Editing a nanobody against archaeal Rpo11

The target was Rpo11, a subunit of archaeal DNA-directed RNA polymerase, modelled with this sequence: MKIEVIKSGKDFAEFRMEGDRHTFSNLLKQKLLENSDVEYVSYILDHPTDTGAKFVLKTSGKSPKKVLDDAAKEIEADLDDFDKKVKKALKG

The starting binder was a nanobody (VHH) of 123 residues: QVQLQESGGGLVQAGSSLRLACAATGSSLRINNMGWYRQAPGKQRGMVAIIKSDGETEYADSVKGRFTISRDNAKNTVYLQMNSLKPEDTATYYCHAMASRDDGYVIIGGSYWGQGTQVTVSS

Computed backbone of the complex, before any changes:
């Protein structure tokens, strides 16, 4: 998975996640749609033959970098929680 | 496209209660999280309470035990029951909704804010 930054600024970022269409991109979009610092987000699966998804993100109060960092940390926490729940559930 | 209409603000004495309501209207968008934020003069806007579409809630520490957020998903309306009001609760209260649309290959979403309703608590 590669991240290509197309455009960025103080409160704006446009980037593509190459090699990921439906896995991490879906997790990321969900976290962004839960964050009130996100003024606008679009998540585009450009074309069936394209290898990646494109994000457009506009923020308020926090930079796009901070918003994306927070989203990544929330995803990491969810994966940690999933690991604990699976281990507990499969003991029996 | 989403319009938020707040109601229920006013001037009350300390110790009183108020109930705020916010109705969301608009075409085709799914309402995800809804919540209340407040801003006093000269201060930054701060979170008061959030309620997710699954009913999970979060509260600012300063309002825990006094304020209760709830929502009516059928009416796309969020409520804030404010009990034991203090002068420090004086602020403009803003309704917030995160709304999105998914058409299969494009997802667009964003924050929507109401105009605000004034709550003033006198000592």
């Amino acid at each position: 998975m590669k991240i290509e930054v197309i455009k960025s600024g103080k409160d704006f970022a446009e980037f593509r996640m190459e090699g990921d269409r439906h896995t991490f991109s879906n997790l990321l979009k969900q976290k962004l749609l839960e964050n009130s610092d996100v003024e606008y987000v679009s998540y585009i699966l450009d074309h069936p033959t394209d290898t990646g998804a494109k994000f457009v993100l506009k923020t308020s109060g926090k930079s796009p970098k901070k918003v994306l960092d927070d989203a990544a940390k929330e995803i990491e926490a969810d994966l940690d929680d999933f690991d604990k729940k699976v281990k507990k559930a499969l003991k029996g | 496209q989403v319009q938020l209409q707040e109601s229920g603000g006013g001037l009350v004495q300390a110790g009183s209660s108020l109930r705020l309501a916010c109705a969301a209207t608009g075409s085709s968008l799914r309402i995800n999280n809804m919540g209340w934020y407040r801003q006093a003069p000269g201060k930054q806007r701060g979170m008061v309470a959030i309620i997710k579409s699954d009913g999970e809630t979060e509260y600012a520490d300063s309002v825990k035990g006094r304020f209760t957020i709830s929502r009516d998903n059928a009416k796309n309306t969020v409520y804030l029951q404010m009990n034991s009001l203090k002068p420090e609760d004086t602020a403009t209260y803003y309704c917030h909704a995160m709304a999105s649309r998914d058409d299969g290959y494009v997802i667009i979403g964003g924050s929507y804010w109401g105009q605000g309703t004034q709550v003033t608590v006198s000592s």

The site on the target comprised a strand running from E39 through Y40, V41, S42 and Y43 to I44, the helical residues K29, Q30, L33, E34 and E74, and the loop residues N35, S36, V38, L45 and P48. Numbering runs sequentially along each chain and follows no antibody scheme. The structures and binding effects described here may be plausible, but all were computed and none was measured.

A script chose the edits, which were always in the binder. Each variant was built on the best design up to that point, called the baseline, and compared with it. The first baseline was the starting nanobody, which could not be placed on the target with confidence.

1. With S111G in place, predicted binding fell. The edit removed a small polar side chain from the nanobody's third binding loop, CDR3, and gave the backbone more freedom. Neither the serine nor the glycine version had a reliable placement on the target, so there were no contacts to explain the decline. The starting sequence remained the baseline.

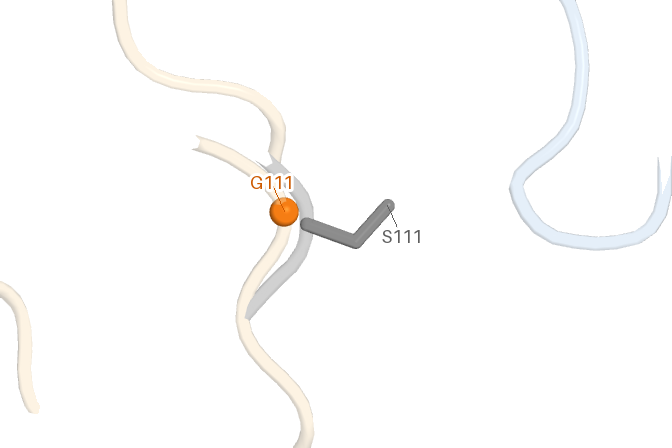
S111G, with the old binder overlaid on the new pose and no target residue near enough to draw; close-ups show old side chains in gray, new ones in orange and target residues in blue. Each close-up shows one of several predicted models, with close polar atoms joined by dashes; the text counts only contacts that most of the models share.

2. V106T/I107L was a large predicted improvement. A well-defined complex appeared, with CDR3 lying along the target's strand. L107 rested against target K29, L33 and Y43, and its backbone hydrogen-bonded to that of Y43, while T106 only grazed target Y43 and I44. Leucine branches farther from the backbone than isoleucine does, which may have suited the nonpolar patch formed by L33, the Y43 ring and the hydrocarbon stem of K29. Threonine kept valine's shape while adding a hydroxyl. Neither edit was tested alone, so the credit belonged to the pair, and both were carried forward.

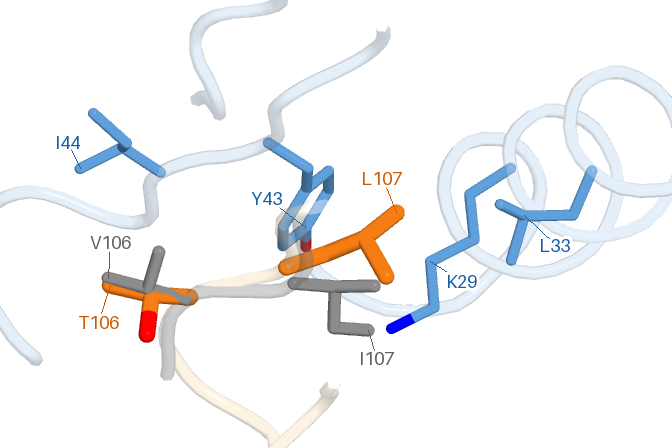
V106T/I107L beside target K29, L33, Y43 and I44.

3. For N32Q/G109W, modelled binding was greatly diminished. In the baseline, N32 in CDR1 had brushed target L33, and G109 had made a backbone hydrogen bond with target V41. The variant could no longer be placed reliably. Glycine lets a chain lie very close to its partner, so a tryptophan might have forced the two backbones apart, although the longer side chain at 32 could also have contributed. Both edits were dropped.

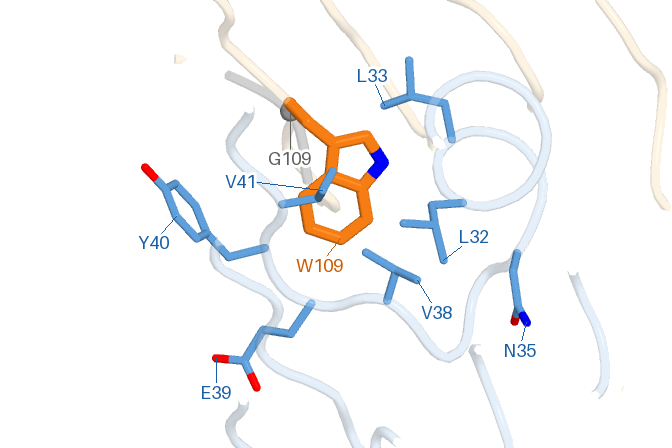
G109W overlaid on the baseline pose, among target L32, L33, N35 and V38 to V41.

4. According to the prediction, G109Y/G110H bound far worse than the baseline. G109 had paired with the backbone of target V41, and G110 had sat lightly against target V38, E39 and Y40. With rings replacing both glycines, no dependable complex emerged. Crowding against the strand was a reasonable inference, but the variant could not show which ring was responsible. The baseline kept both glycines.

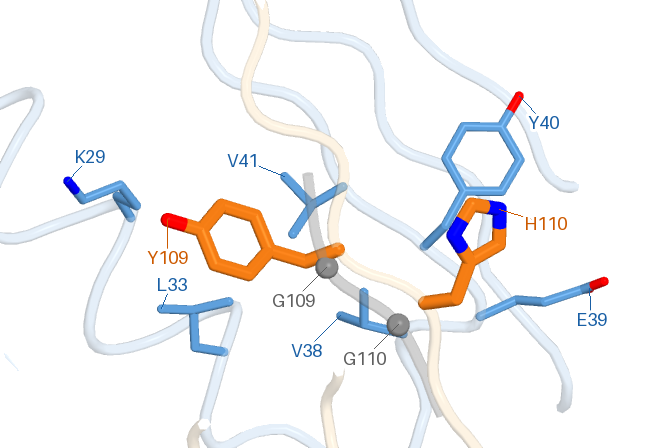
G109Y/G110H near target K29, L33 and V38 to V41.

5. With S100G/G109V in place, predicted binding fell steeply. S100 in CDR3 had leaned on target L33, and the new glycine had no side chain to do so. At 109, valine put a branched group right beside the backbone that had bonded to target V41. The binder's position became uncertain, suggesting that even a modest side chain at 109 might be too much, though the loss of the serine could have mattered too. Neither edit was kept.

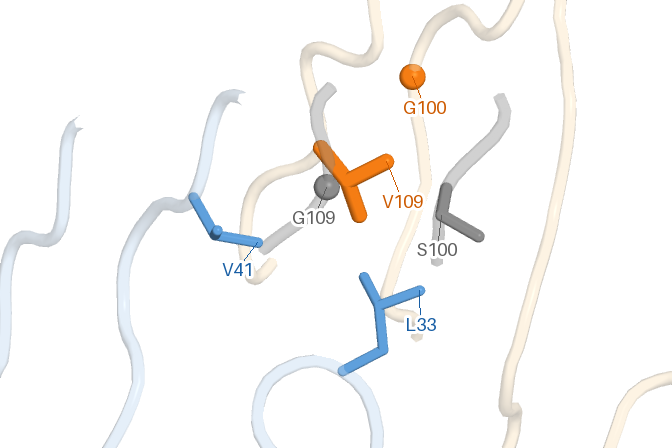
S100G/G109V with target L33 and V41.

6. N32Y/Y105F was computed to be a severe impairment. N32 had made only a glancing contact with target L33, while Y105 in CDR3 had lain against target L45 and hydrogen-bonded to its backbone. The variant had no trustworthy placement. Removing the hydroxyl at 105 need not disturb a bond between backbones, so the much larger side chain at 32 was the likelier cause, but this pair alone could not settle it. The baseline stood.

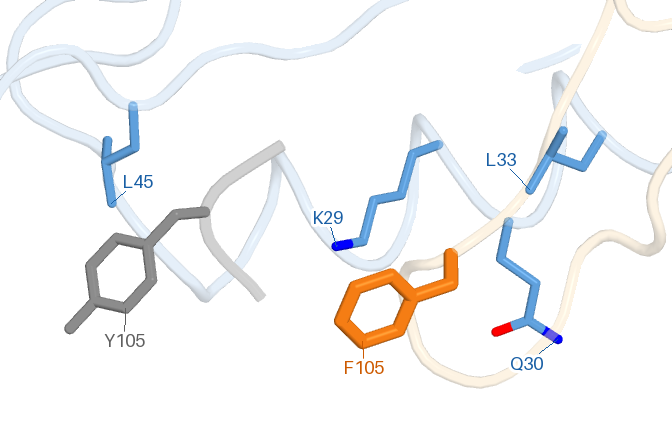
Y105F overlaid on the baseline pose, with target K29, Q30, L33 and L45.

7. For D102S, modelled binding was diminished. D102 in CDR3 had formed a salt bridge with target K29, whereas the short, uncharged serine scarcely reached that lysine. Because this was a single edit, it gave good grounds to infer that a negative charge facing K29 was useful. The aspartate was retained.

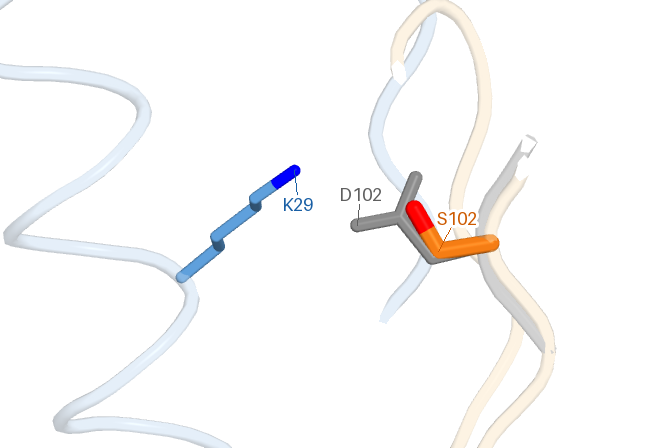
D102S opposite target K29.

8. The prediction had S100A/G109L binding far worse than the baseline. Alanine was a mild replacement for the serine that touched target L33, but leucine added considerable bulk where G109 had met the backbone of target V41. The complex again became ill-defined, and the edits were discarded. Tryptophan, tyrosine, valine and leucine at 109 had now all accompanied large predicted losses. Each came with a second edit, but the simplest shared explanation was that this position had little room for a side chain.

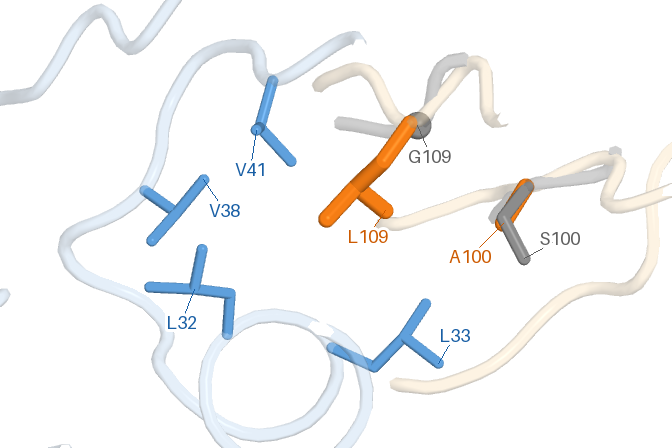
S100A/G109L among target L32, L33, V38 and V41.

9. With G110R in place, predicted binding rose. Where the glycine had only skimmed target V38, E39 and Y40, the arginine lay against Y40. Its long stem and flat guanidinium group are well suited to covering an aromatic ring, which probably helped. The surroundings adjusted as well: binder M98, I108 and S111 gained contact with target V38, Y40 and E39, respectively. Meanwhile, S100 eased away from target L33, and S111 lost a hydrogen bond to the backbone of target S36. G110R joined the baseline.

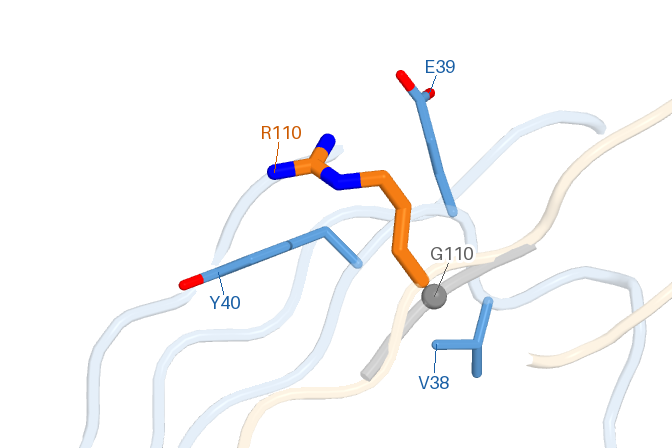
G110R beside target V38, E39 and Y40.

10. G104V/L107M came out as a probable wash in the prediction. G104 in CDR3 had had no consistent partner, and valine only brushed target L45. M107 kept the leucine's contacts with target K29, L33 and Y43, including the backbone bond to Y43, and also reached target V41. Binder S100 regained target L33, while W113 lost target S36. A flexible nonpolar chain seemed able to stand in for leucine, but the pair offered no clear advantage and was not adopted.

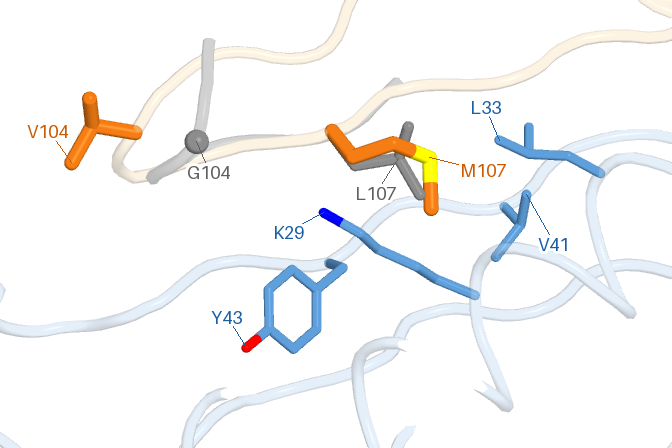
G104V/L107M, with target K29, L33, V41 and Y43.

11. For R110P, modelled binding was sharply diminished. The arginine had covered target Y40, and with proline the binder had no reliable position at all. Losing the side chain seemed an insufficient explanation, since glycine at 110 had supported a defined complex. More likely, proline's ring and missing backbone NH distorted a stretch that had to lie extended along the target's strand. Arginine stayed.

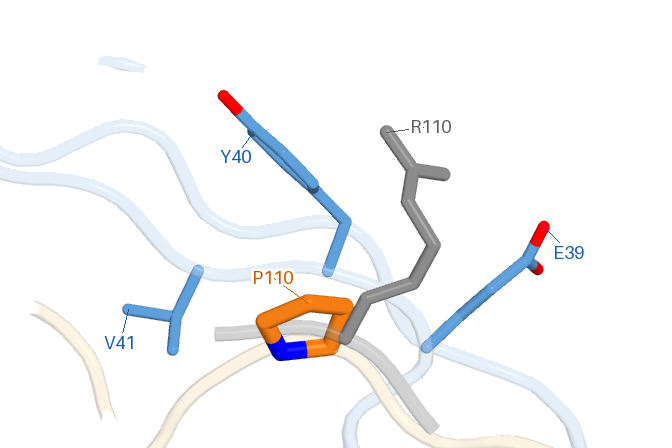
R110P overlaid on the baseline pose, next to target E39, Y40 and V41.

12. According to the prediction, N33K/S100K bound about as well as the baseline. Binder N33 in CDR1 had touched target E34, and the lysine kept that contact while adding a hydrogen bond to the E34 backbone. K100 sat more firmly against target L33 than the serine had, and K52 in CDR2 gained close contact with target E34. Both positions apparently had room for a long, flexible side chain, but the extra contacts brought no evident benefit, and the baseline was unchanged.

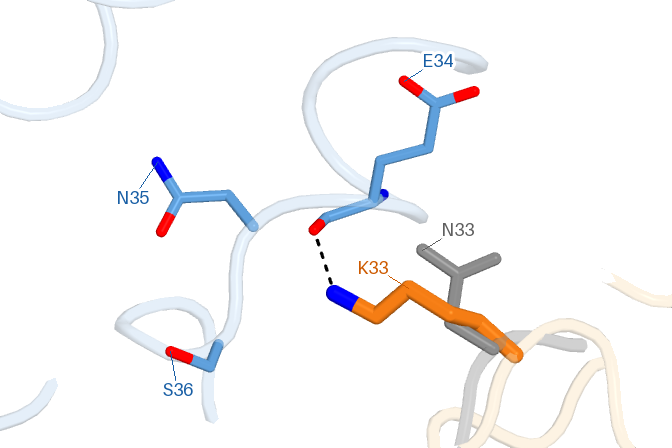
N33K near target E34, N35 and S36.

13. With Y105N in place, predicted binding stayed level. Tyrosine and asparagine both made the backbone hydrogen bond with target L45. Such a bond uses atoms common to both residues, which probably explained why the ring was dispensable here. With nothing gained, Y105 was retained.

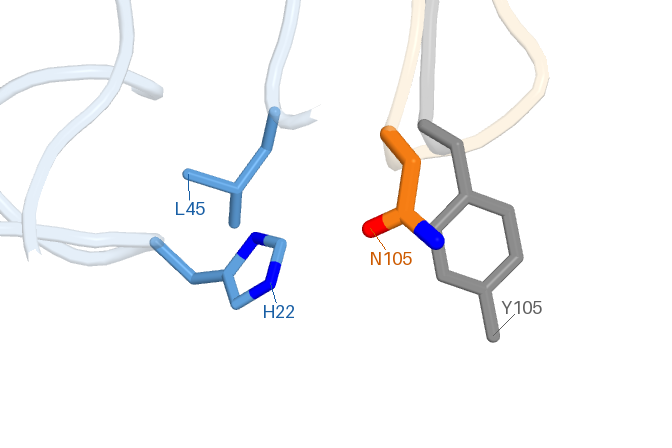
Y105N with target H22 and L45.

14. M98V made little difference to computed binding. M98 in CDR3 had spanned target L33 and V38, whereas the shorter valine reached only L33. In CDR1, N32 settled against target L33 and N33 bonded to the backbone of target E34. Binder K52 traded its salt bridge with E34 for simple close contact, S111 lost its hydrogen bond to the backbone of target V38, and W113 left target S36. These gains and losses may have roughly cancelled. Methionine remained.

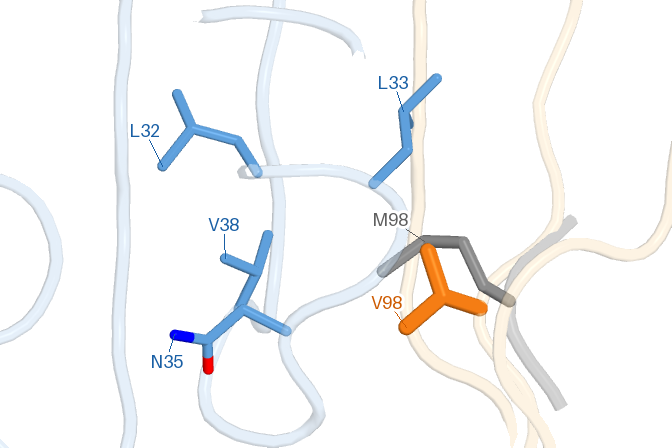
M98V among target L32, L33, N35 and V38.

15. For D102E, modelled binding was preserved. Glutamate, one methylene longer than aspartate, formed the same salt bridge with target K29. Set beside the predicted decline with serine, this suggested that the charge mattered more than the exact reach. The baseline kept D102.

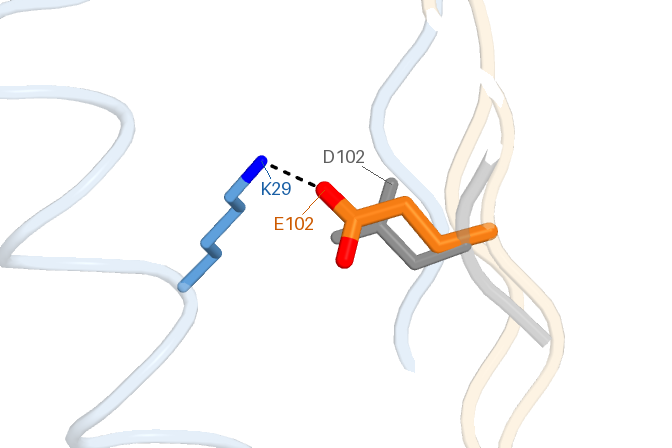
D102E opposite target K29.

16. The prediction put Y105F on a par with the baseline. Phenylalanine kept the backbone bond to target L45 and nestled against target H22 and L45, while binder S100 regained contact with target L33. As with asparagine, the side chain at 105 seemed to matter little. This also pointed to N32Y as the trouble in variant 6, with the caveat that the baseline had since acquired R110. The edit was not carried forward.

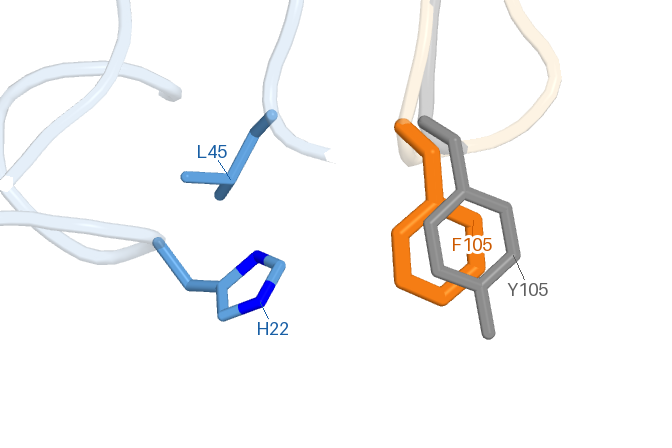
Y105F with target H22 and L45.

17. With D102E/S111A in place, predicted binding rose. E102 kept the salt bridge with target K29 and also lay against that lysine. A111 gave up the serine's hydrogen bond to the backbone of target V38, but kept both its backbone bond and its close contact with target E39. CDR1 engaged more fully, with N32 against target L33 and N33 hydrogen-bonded to the backbones of target L33 and E34. Binder Y37 and W113 lost their snug contact with target S36, and K52 lost its salt bridge with E34. Since D102E alone had been neutral, the gain probably came from S111A or from the combination, perhaps because alanine let the binder settle a little differently. Both edits entered the baseline.

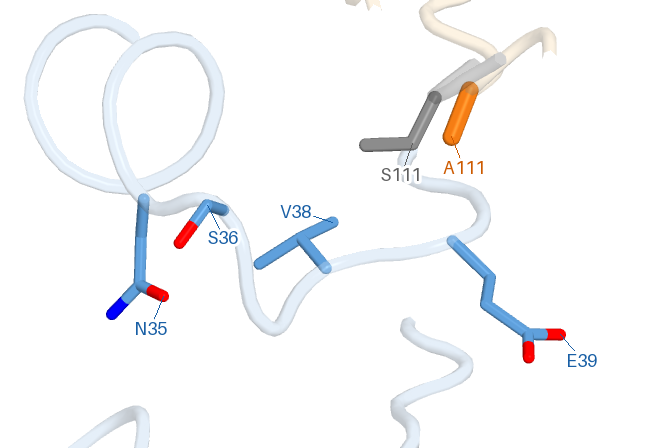
S111A beside target N35, S36, V38 and E39.

18. L107F was a predicted impairment. Phenylalanine touched the same target residues as leucine, K29, L33 and Y43, and kept the backbone bond to Y43. The losses lay in CDR1, where binder N33 gave up its contact with target E34 and its hydrogen bonds to the backbones of target L33 and E34. The larger, rigid ring may have propped the binder away from the helix, which the flexible methionine had apparently not done. Leucine stayed.

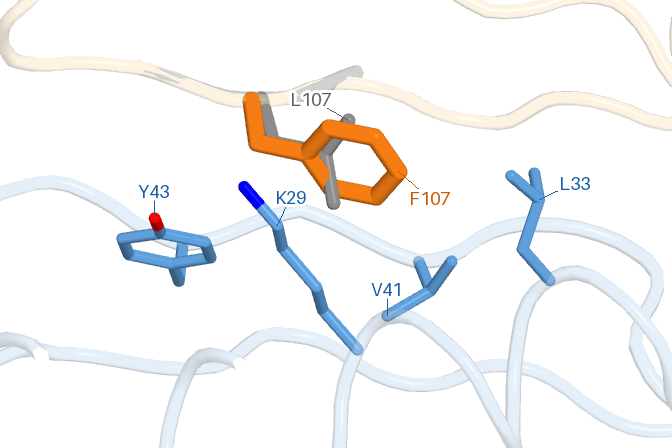
L107F among target K29, L33, V41 and Y43.

The best design overall was variant 17, which carried D102E/V106T/I107L/G110R/S111A. It had a confidently modelled interface and was predicted to bind far better than the starting nanobody.

Its sequence was: QVQLQESGGGLVQAGSSLRLACAATGSSLRINNMGWYRQAPGKQRGMVAIIKSDGETEYADSVKGRFTISRDNAKNTVYLQMNSLKPEDTATYYCHAMASREDGYTLIGRAYWGQGTQVTVSS

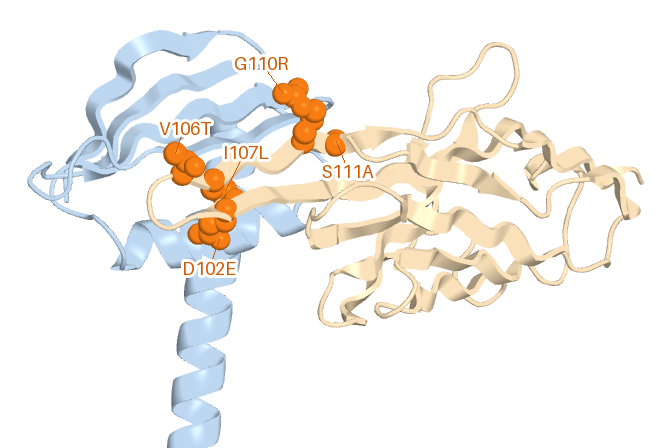
The whole final complex, with the target in pale blue, the binder in pale orange and the side chains that differ from the start as orange spheres.

The predictions favored a binder whose CDR3 extended the target's sheet, with the backbones of 105, 107, 109 and 111 bonded to target L45, Y43, V41 and E39, respectively. Along that stretch they favored a medium-sized aliphatic side chain at 107, against target K29, L33 and Y43, and glycine at 109. Arginine at 110 suited target Y40, which I108 also touched. T106 lay against target I44, alanine served at 111, and 105 accepted either an aromatic ring or asparagine.

Beside the strand, they favored an acidic residue at 102 to meet target K29. Binder N32, M98 and S100 gathered around target L33, while N33, K52 and S53 engaged target E34. K52 also formed a salt bridge with target E74, and Y37, I50 and H96 met target S36. The changes to avoid, as modelled, were proline at 110, phenylalanine at 107 and loss of the charge at 102, along with added bulk at 109 and probably at 32, although those two positions were only ever edited together with another.